# A Minibinder Against a Heme-Binding Protein

The starting design was a 69-residue minibinder that rested two helices and their connecting loop against a heme-binding protein from Pseudomonadota. All structures and binding effects described here came from computation, not measurement.

Target sequence: MIQRNENGMPMKYSDRFTLADARQVARAAEEEALRHDWPMVIAVVDSGGHLVLQQRLDGAQLGSHEVARQKAETAVRFRRPTRVFEDALTQGGLHLRLLGMTNLVPLDGGIPLIRDGAVVGAIGVSGMRSDQDAQVAQAGADALPATAAQSEPESESRGGR

Starting binder: SSFDFSSNPEKFEQLKELLLAFKEYVREEGGFSPERMENALFVMYHYAKNFFPGLDYEDFEEFFYEVLS

Predicted starting complex, target first:
Amino acid sequence: MIQRNENGMPMKYSDRFTLADARQVARAAEEEALRHDWPMVIAVVDSGGHLVLQQRLDGAQLGSHEVARQKAETAVRFRRPTRVFEDALTQGGLHLRLLGMTNLVPLDGGIPLIRDGAVVGAIGVSGMRSDQDAQVAQAGADALPATAAQSEPESESRGGR
Amino acid sequence: SSFDFSSNPEKFEQLKELLLAFKEYVREEGGFSPERMENALFVMYHYAKNFFPGLDYEDFEEFFYEVLS
Repeated sequence: MIQRNENGMPMKYSDRFTLADARQVARAAEEEALRHDWPMVIAVVDSGGHLVLQQRLDGAQLGSHEVARQKAETAVRFRRPTRVFEDALTQGGLHLRLLGMTNLVPLDGGIPLIRDGAVVGAIGVSGMRSDQDAQVAQAGADALPATAAQSEPESESRGGR
Repeated sequence: SSFDFSSNPEKFEQLKELLLAFKEYVREEGGFSPERMENALFVMYHYAKNFFPGLDYEDFEEFFYEVLS
């Protein structure tokens, strides 16, 4: 049975996501954070929600480690930017149930990584205001290669001696 | 609470109304476990910091439970 997002569109997962992909995403996010001198944590997860890499920029609060990872996990689990959940909190009403969910962080700064109409992973950022976190996360997401980045081929190395 | 919310009175009123609605939700649910309540406090604190960047956790916690009491 295919799960659907709130827009009614089925969005599938893909496990075609490499460390090279994650490094390109994290590098672009890091560059954006450094341009603004924002001390942040950047986390990248695969389509299963498993951490692929995490970078703590100097000066970032230690609590940002967990929050950045949780934003990435939320974004991949629910297949949408975590901004959707923060906006829902602002609306109030029944959306206040989000505050009781321990498996979801309803704060902006988590963005799914989408390639070929499938979720391949997510990026999560924490350290500043949630809109600044999201700006850095978007810069990372925008750098996801259009095709899966390949590890540089092993040179025909003779280092196996 | 010693924190001065007057720097953004419109957002303060919005935040207070959100917390009052949350209080009603907690009551309708028959209360929250300590874990669920701590999670709600954490989320609301980080949400509030978007509008009150000088707000520390201890001051927000006091305000949060004052509204919920």

The binder's first helix lay against target Leu96, Arg97 and Leu99, and its loop touched target Gly100. Its second helix ran from target Thr102, past Leu99, Pro106 and Leu107, to the polar pair Glu86 and Ser130. All swaps were in the binder, and each mutant was compared with the parent, the best design up to that point.

## 1. Y47D

Binder Tyr47 lay against target Glu86 and Thr90, hydrogen-bonding to the latter. As a result of Y47D, predicted affinity decreased, and the parent stayed. No reliable pose emerged, but a short carboxylate probably supplied little packing and may have repelled Glu86.

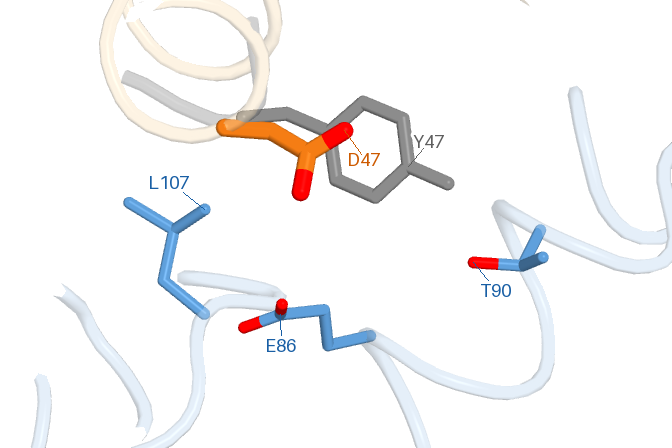
Y47D laid onto the parent's pose, with the old side chain gray, the new one orange, and target Glu86, Thr90 and Leu107 blue. The close-ups each come from a single predicted structure, whose polar contacts are dashed; a bond that most other predictions lack is treated as absent in the text.

## 2. A21S and Y47A

Binder Ala21 grazed target Leu96, while Tyr47 met target Glu86 and Thr90. The predicted effect of A21S with Y47A was weaker binding, and neither was kept. The pose was uncertain. Losing the ring was a plausible cause, though the swaps were not separated.

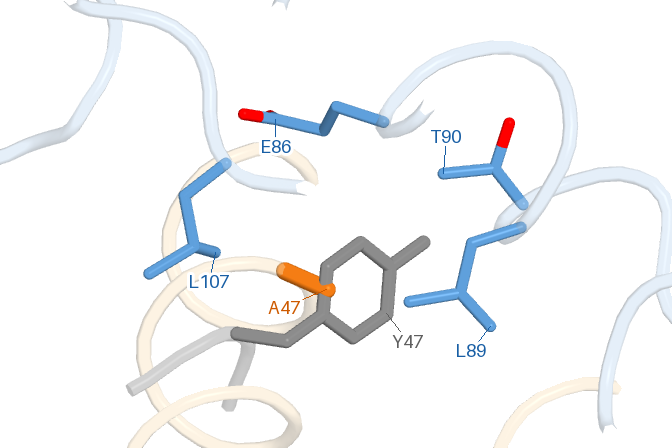
Y47A with target Glu86, Leu89, Thr90 and Leu107.

## 3. N39H

Binder Asn39 hydrogen-bonded to the backbone of target Leu99 and Met101 and touched Thr102. Modeling suggested that, upon N39H, the binder gained greatly in affinity, and this mutant became the parent. His39 kept the Met101 and Thr102 contacts but bonded to the Leu104 backbone in place of Leu99. Its rigid ring, able to donate and accept hydrogen bonds, probably suited the spacing of these groups.

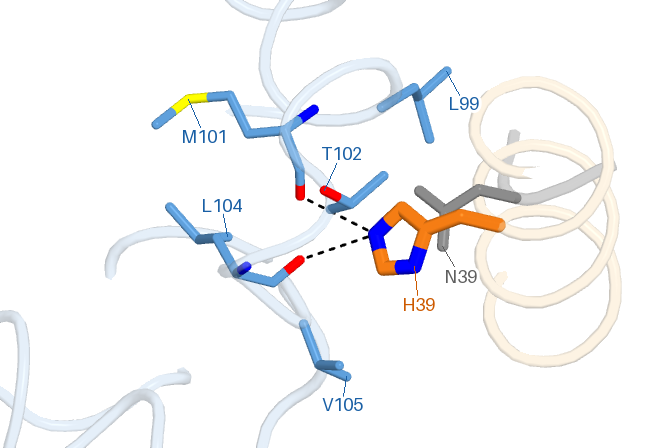
N39H with target Leu99, Met101, Thr102 and Leu104.

## 4. H39F

Binder His39 bridged the backbone of target Met101 and Leu104. After H39F, computed binding fell far below that of the parent, which stayed. Phenylalanine touched Met101 and Thr102 but made neither hydrogen bond, suggesting that a ring alone was insufficient.

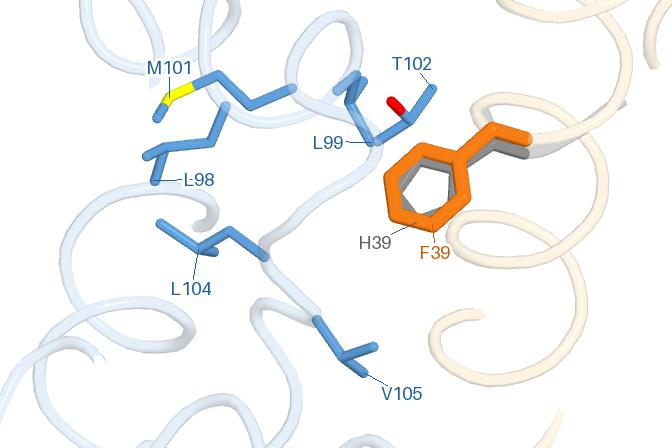
H39F with target Met101, Thr102 and Leu104.

## 5. Y47I

Binder Tyr47 now contacted target Glu86, Leu89 and Thr90. With Y47I in place, the binder was expected to bind far worse, and tyrosine remained. Isoleucine touched Leu89 and Thr90 but lost the Glu86 contact and the Thr90 hydrogen bond, apparently a costly combination in this parent.

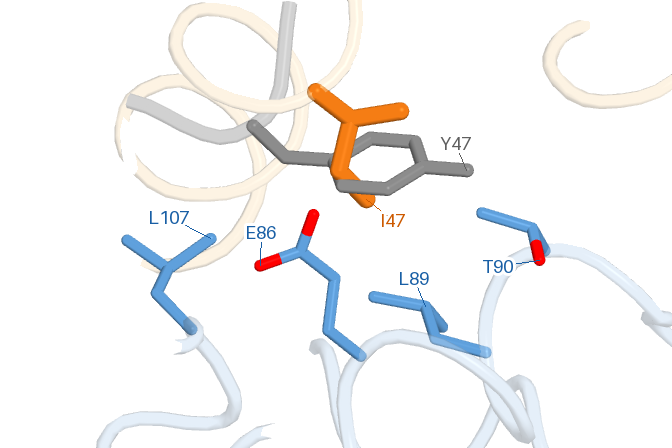
Y47I with target Glu86, Leu89 and Thr90.

## 6. N50T

Binder Asn50 hydrogen-bonded to target Glu86 and to both side chain and backbone of Ser130. N50T sharply decreased predicted affinity and was dropped. Threonine lay against target Met128 and Arg129 instead, probably too short to rebuild the network. Binder Tyr47 also lost its bond to target Thr90.

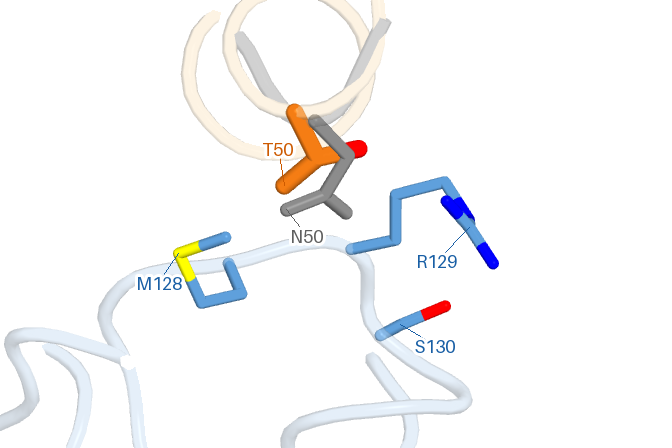
N50T, with the parent laid onto the new pose, beside target Met128, Arg129 and Ser130.

## 7. V43A

Binder Val43 sat against target Leu99 and Pro106. V43A left predicted binding about the same, so the parent stayed. Alanine kept only Pro106; other binder residues around Leu99 may have made the lost contact dispensable.

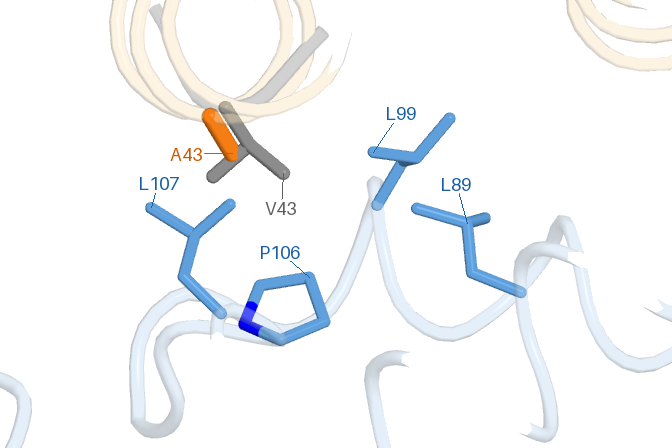
V43A with target Leu99 and Pro106.

## 8. E17D and M44L

Binder Glu17 had no lasting target contact, while Met44 touched target Leu99. Modeling suggested that E17D with M44L improved affinity, and both entered the parent. Asp17 stayed off the interface, Leu44 still met Leu99, and binder Glu35 gained contact with target Thr102. The less flexible leucine may have packed more favorably, but neither swap was tested alone.

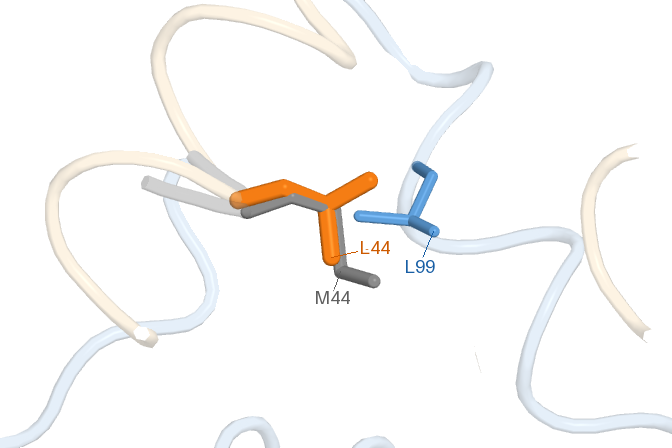
M44L with target Leu99.

## 9. F22W and N50M

Binder Phe22 touched target Leu99, and Asn50 bonded to target Glu86 and Ser130. After F22W and N50M, modeled binding moved steeply downward, and both were discarded. Trp22 still met Leu99, whereas Met50 touched its partners without hydrogen bonds, and binder Tyr47 lost contacts too. The resemblance to N50T implicated the lost polar network, without clearing tryptophan.

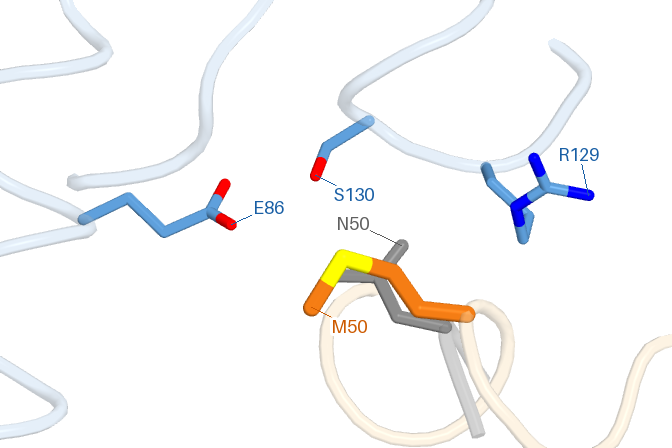
N50M with target Glu86, Arg129 and Ser130.

## 10. L18E

Binder Leu18, in the first helix, leaned on target Leu96. With L18E in place, predicted binding was far worse, and leucine stayed. Glutamate only brushed target Thr90 and Leu96, and binder Tyr25 lost its Leu96 contact. A charge probably suited this nonpolar patch poorly.

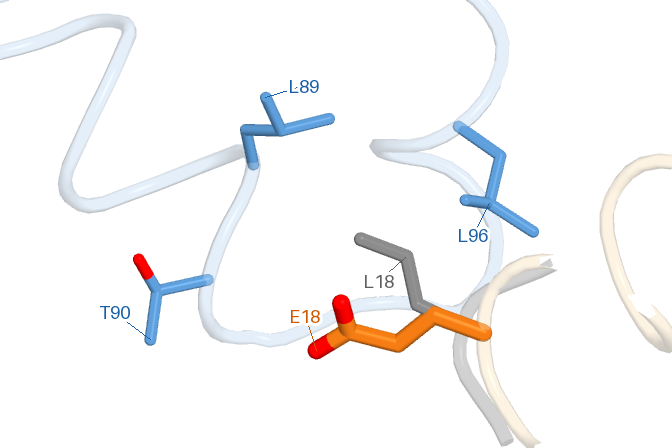
L18E with target Leu89, Thr90 and Leu96.

## 11. H39Q and F42D

Binder His39 bonded to the target backbone, and Phe42 covered target Val67. As a result of H39Q and F42D, predicted affinity dropped greatly, and neither was kept. The mutant could not be placed with confidence. Altered hydrogen bonding, a charge beside Val67, or both could have been responsible.

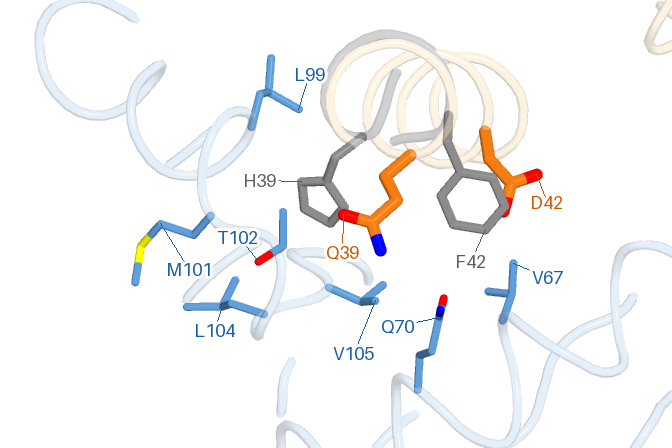
H39Q and F42D with target Val67, Met101 and Leu104.

## 12. E35H

Binder Glu35 rested on target Thr102. The predicted effect of E35H was binding neither clearly stronger nor weaker, and the parent stayed. Histidine made the same contact, suggesting that the negative charge mattered little.

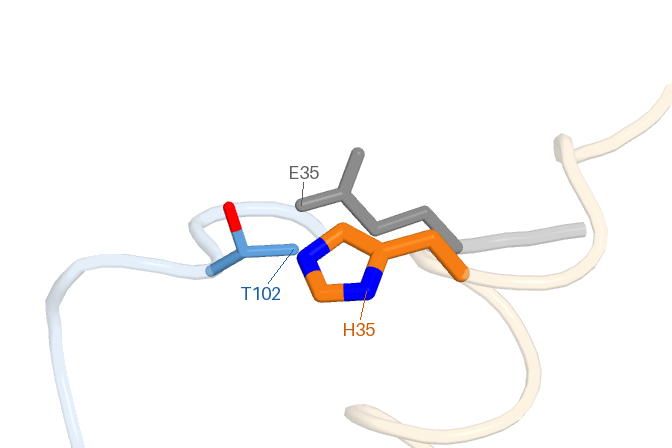
E35H with target Thr102.

## 13. R36Q

Binder Arg36 hydrogen-bonded to the backbone of target Gly100. Modeling suggested that, upon R36Q, the binder gained affinity, and this mutant became the parent. Glutamine kept the bond and also packed against Gly100. The shorter, neutral side chain probably settled more closely onto the exposed glycine backbone.

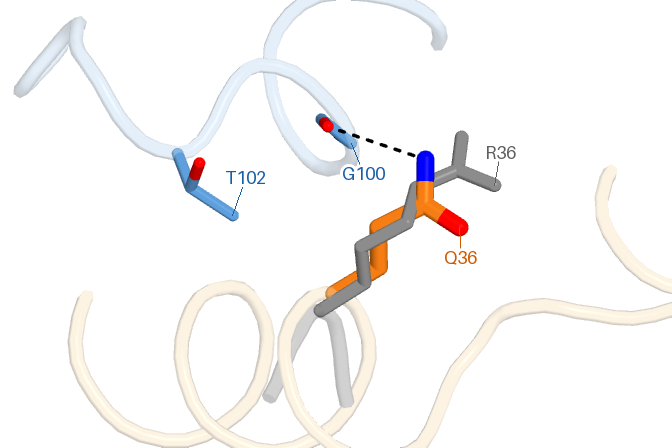
R36Q with target Gly100 and Thr102.

## 14. F42M and Y47H

Binder Phe42 met target Val67, while Tyr47 contacted target Glu86, Leu89 and Thr90. After F42M and Y47H, computed binding stayed roughly level, and neither was adopted. Met42 brushed Val67 and nearby residues. His47 hydrogen-bonded to Glu86, perhaps offsetting the lost tyrosine contacts.

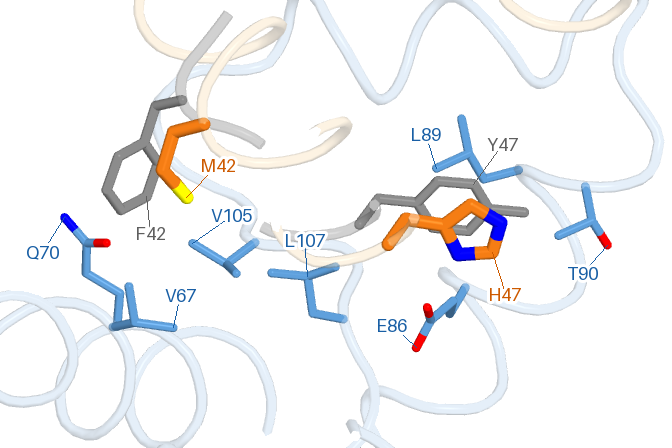
F42M and Y47H with target Val67, Glu86, Leu89 and Thr90.

## 15. K49T

Binder Lys49 hydrogen-bonded to target Gln61. With K49T in place, the binder was expected to bind about equally well, and lysine remained. Threonine found no lasting partner, and binder Tyr47 lost its target Leu89 contact and Thr90 bond, so these interactions seemed dispensable here.

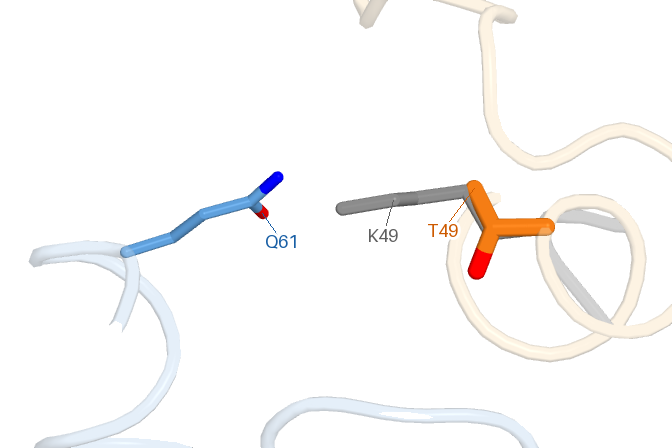
K49T with target Gln61.

## 16. F42M and Y47I

Binder Phe42 still covered target Val67, and Tyr47 reached target Glu86, Leu89 and Thr90. Under F42M and Y47I, predicted affinity roughly held, and the parent stayed. Met42 met Val67 and Ile47 met Leu89, while binder His39 and Val43 gained target Val105 and Leu107, respectively. Methionine may have compensated for the previously costly Y47I, but the parent had also changed since mutant 5.

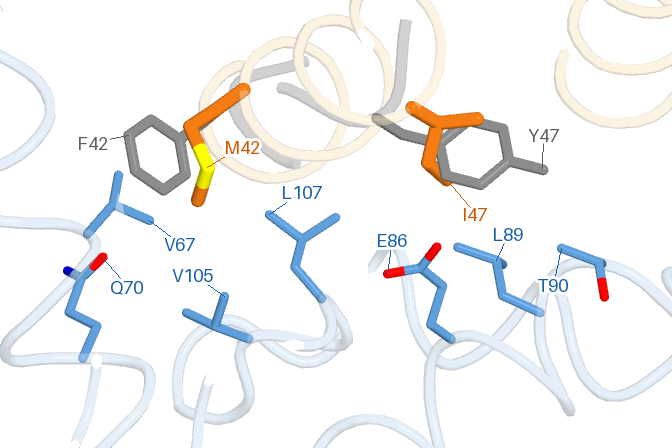
F42M and Y47I with target Val67, Leu89, Val105 and Leu107.

## 17. F42V and V43L

Binder Phe42 touched target Val67, and Val43 touched target Leu99 and Pro106. The predicted effect of F42V with V43L was much weaker binding, and both were dropped. Val42 lost steady contact, while Leu43 added target Val105 and Leu107. A gap at 42 or crowding at 43 may have outweighed the added packing.

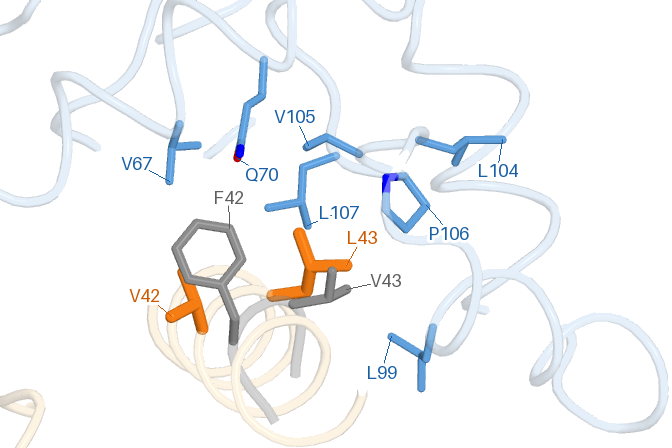
F42V and V43L with target Val67, Leu99, Val105, Pro106 and Leu107.

## 18. H39W and L44I

Binder His39 bridged target Met101 and Leu104, and Leu44 met target Leu99. Modeling suggested a large loss of affinity upon H39W and L44I, so the parent stayed. Ile44 kept Leu99, but Trp39 lay on target Thr102 and Val105 without the backbone bonds, and binder Gln36 let go of target Gly100. The bulky indole may have displaced its neighbors, though L44I could have contributed.

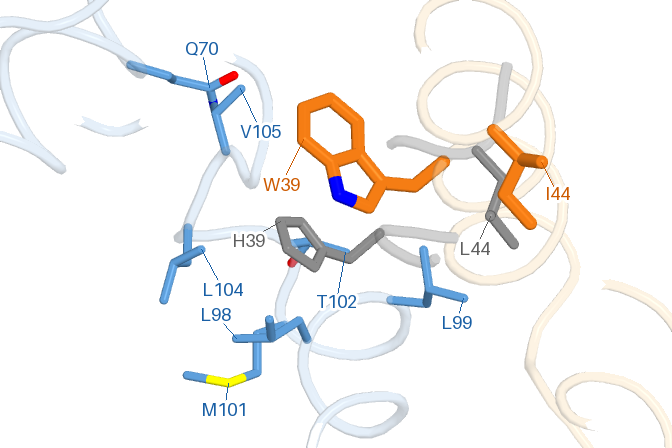
H39W and L44I with target Leu99, Met101, Thr102, Leu104 and Val105.

## 19. K16L and F32W

Binder Lys16 had no steady target partner, and loop residue Phe32 lay on target Gly100. After K16L and F32W, modeled binding scarcely moved, and neither was kept. Leu16 stayed off the interface, while Trp32 also reached target Leu99, suggesting room for a larger ring without evident benefit.

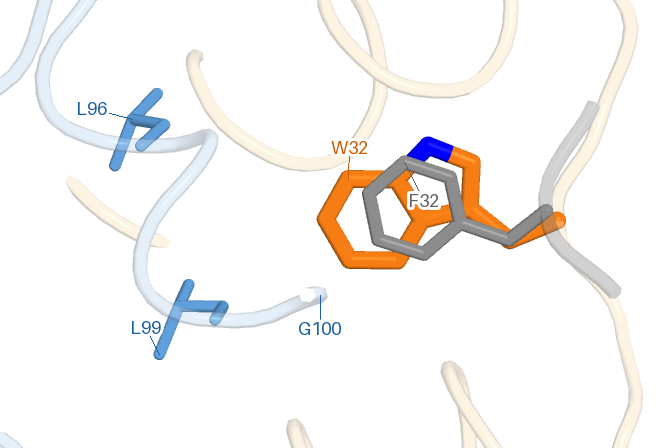
F32W with target Leu96, Leu99 and Gly100.

## The final design and what the target favored

The best design was mutant 13, carrying E17D, R36Q, N39H and M44L. Its interface was modeled with confidence, and it was predicted to bind far better than the start.

Final binder: SSFDFSSNPEKFEQLKDLLLAFKEYVREEGGFSPEQMEHALFVLYHYAKNFFPGLDYEDFEEFFYEVLS

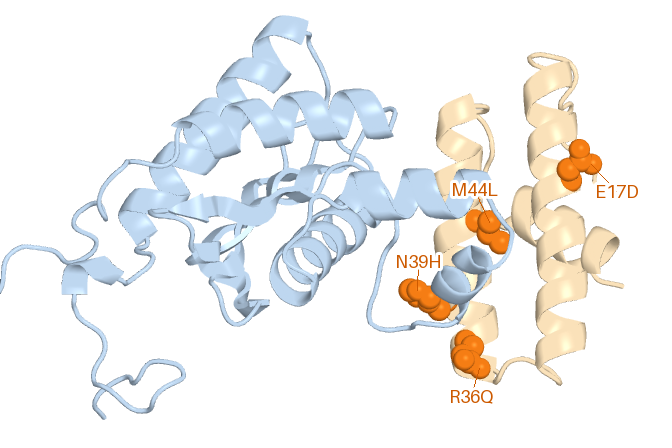
The final complex, with the target pale blue, the binder pale orange, and side chains differing from the start as orange spheres.

The predictions favored well-placed hydrogen bonds from the binder's second helix: histidine at 39 for the backbone of target Met101 and Leu104, asparagine at 50 for target Glu86 and Ser130, and glutamine at 36 for target Gly100. They also favored nonpolar cover for target Leu96 and Leu99, supplied by binder Phe22, Tyr25, Ala40, Val43 and Leu44. Leucine was preferred to glutamate at 18, although it was not a steady contact in the final complex.

Binder positions 42 and 47 were best judged together. Phenylalanine with tyrosine served well, and methionine with histidine or isoleucine did about equally. Positions 16, 32, 35 and 49 tolerated the swaps tried, and 43 accepted alanine. The predictions disfavored replacing His39 or Asn50, putting a charge at 18, or shortening 47 to aspartate. On the less certain evidence of paired swaps, they also disfavored alanine at 47, aspartate or valine at 42, and leucine at 43.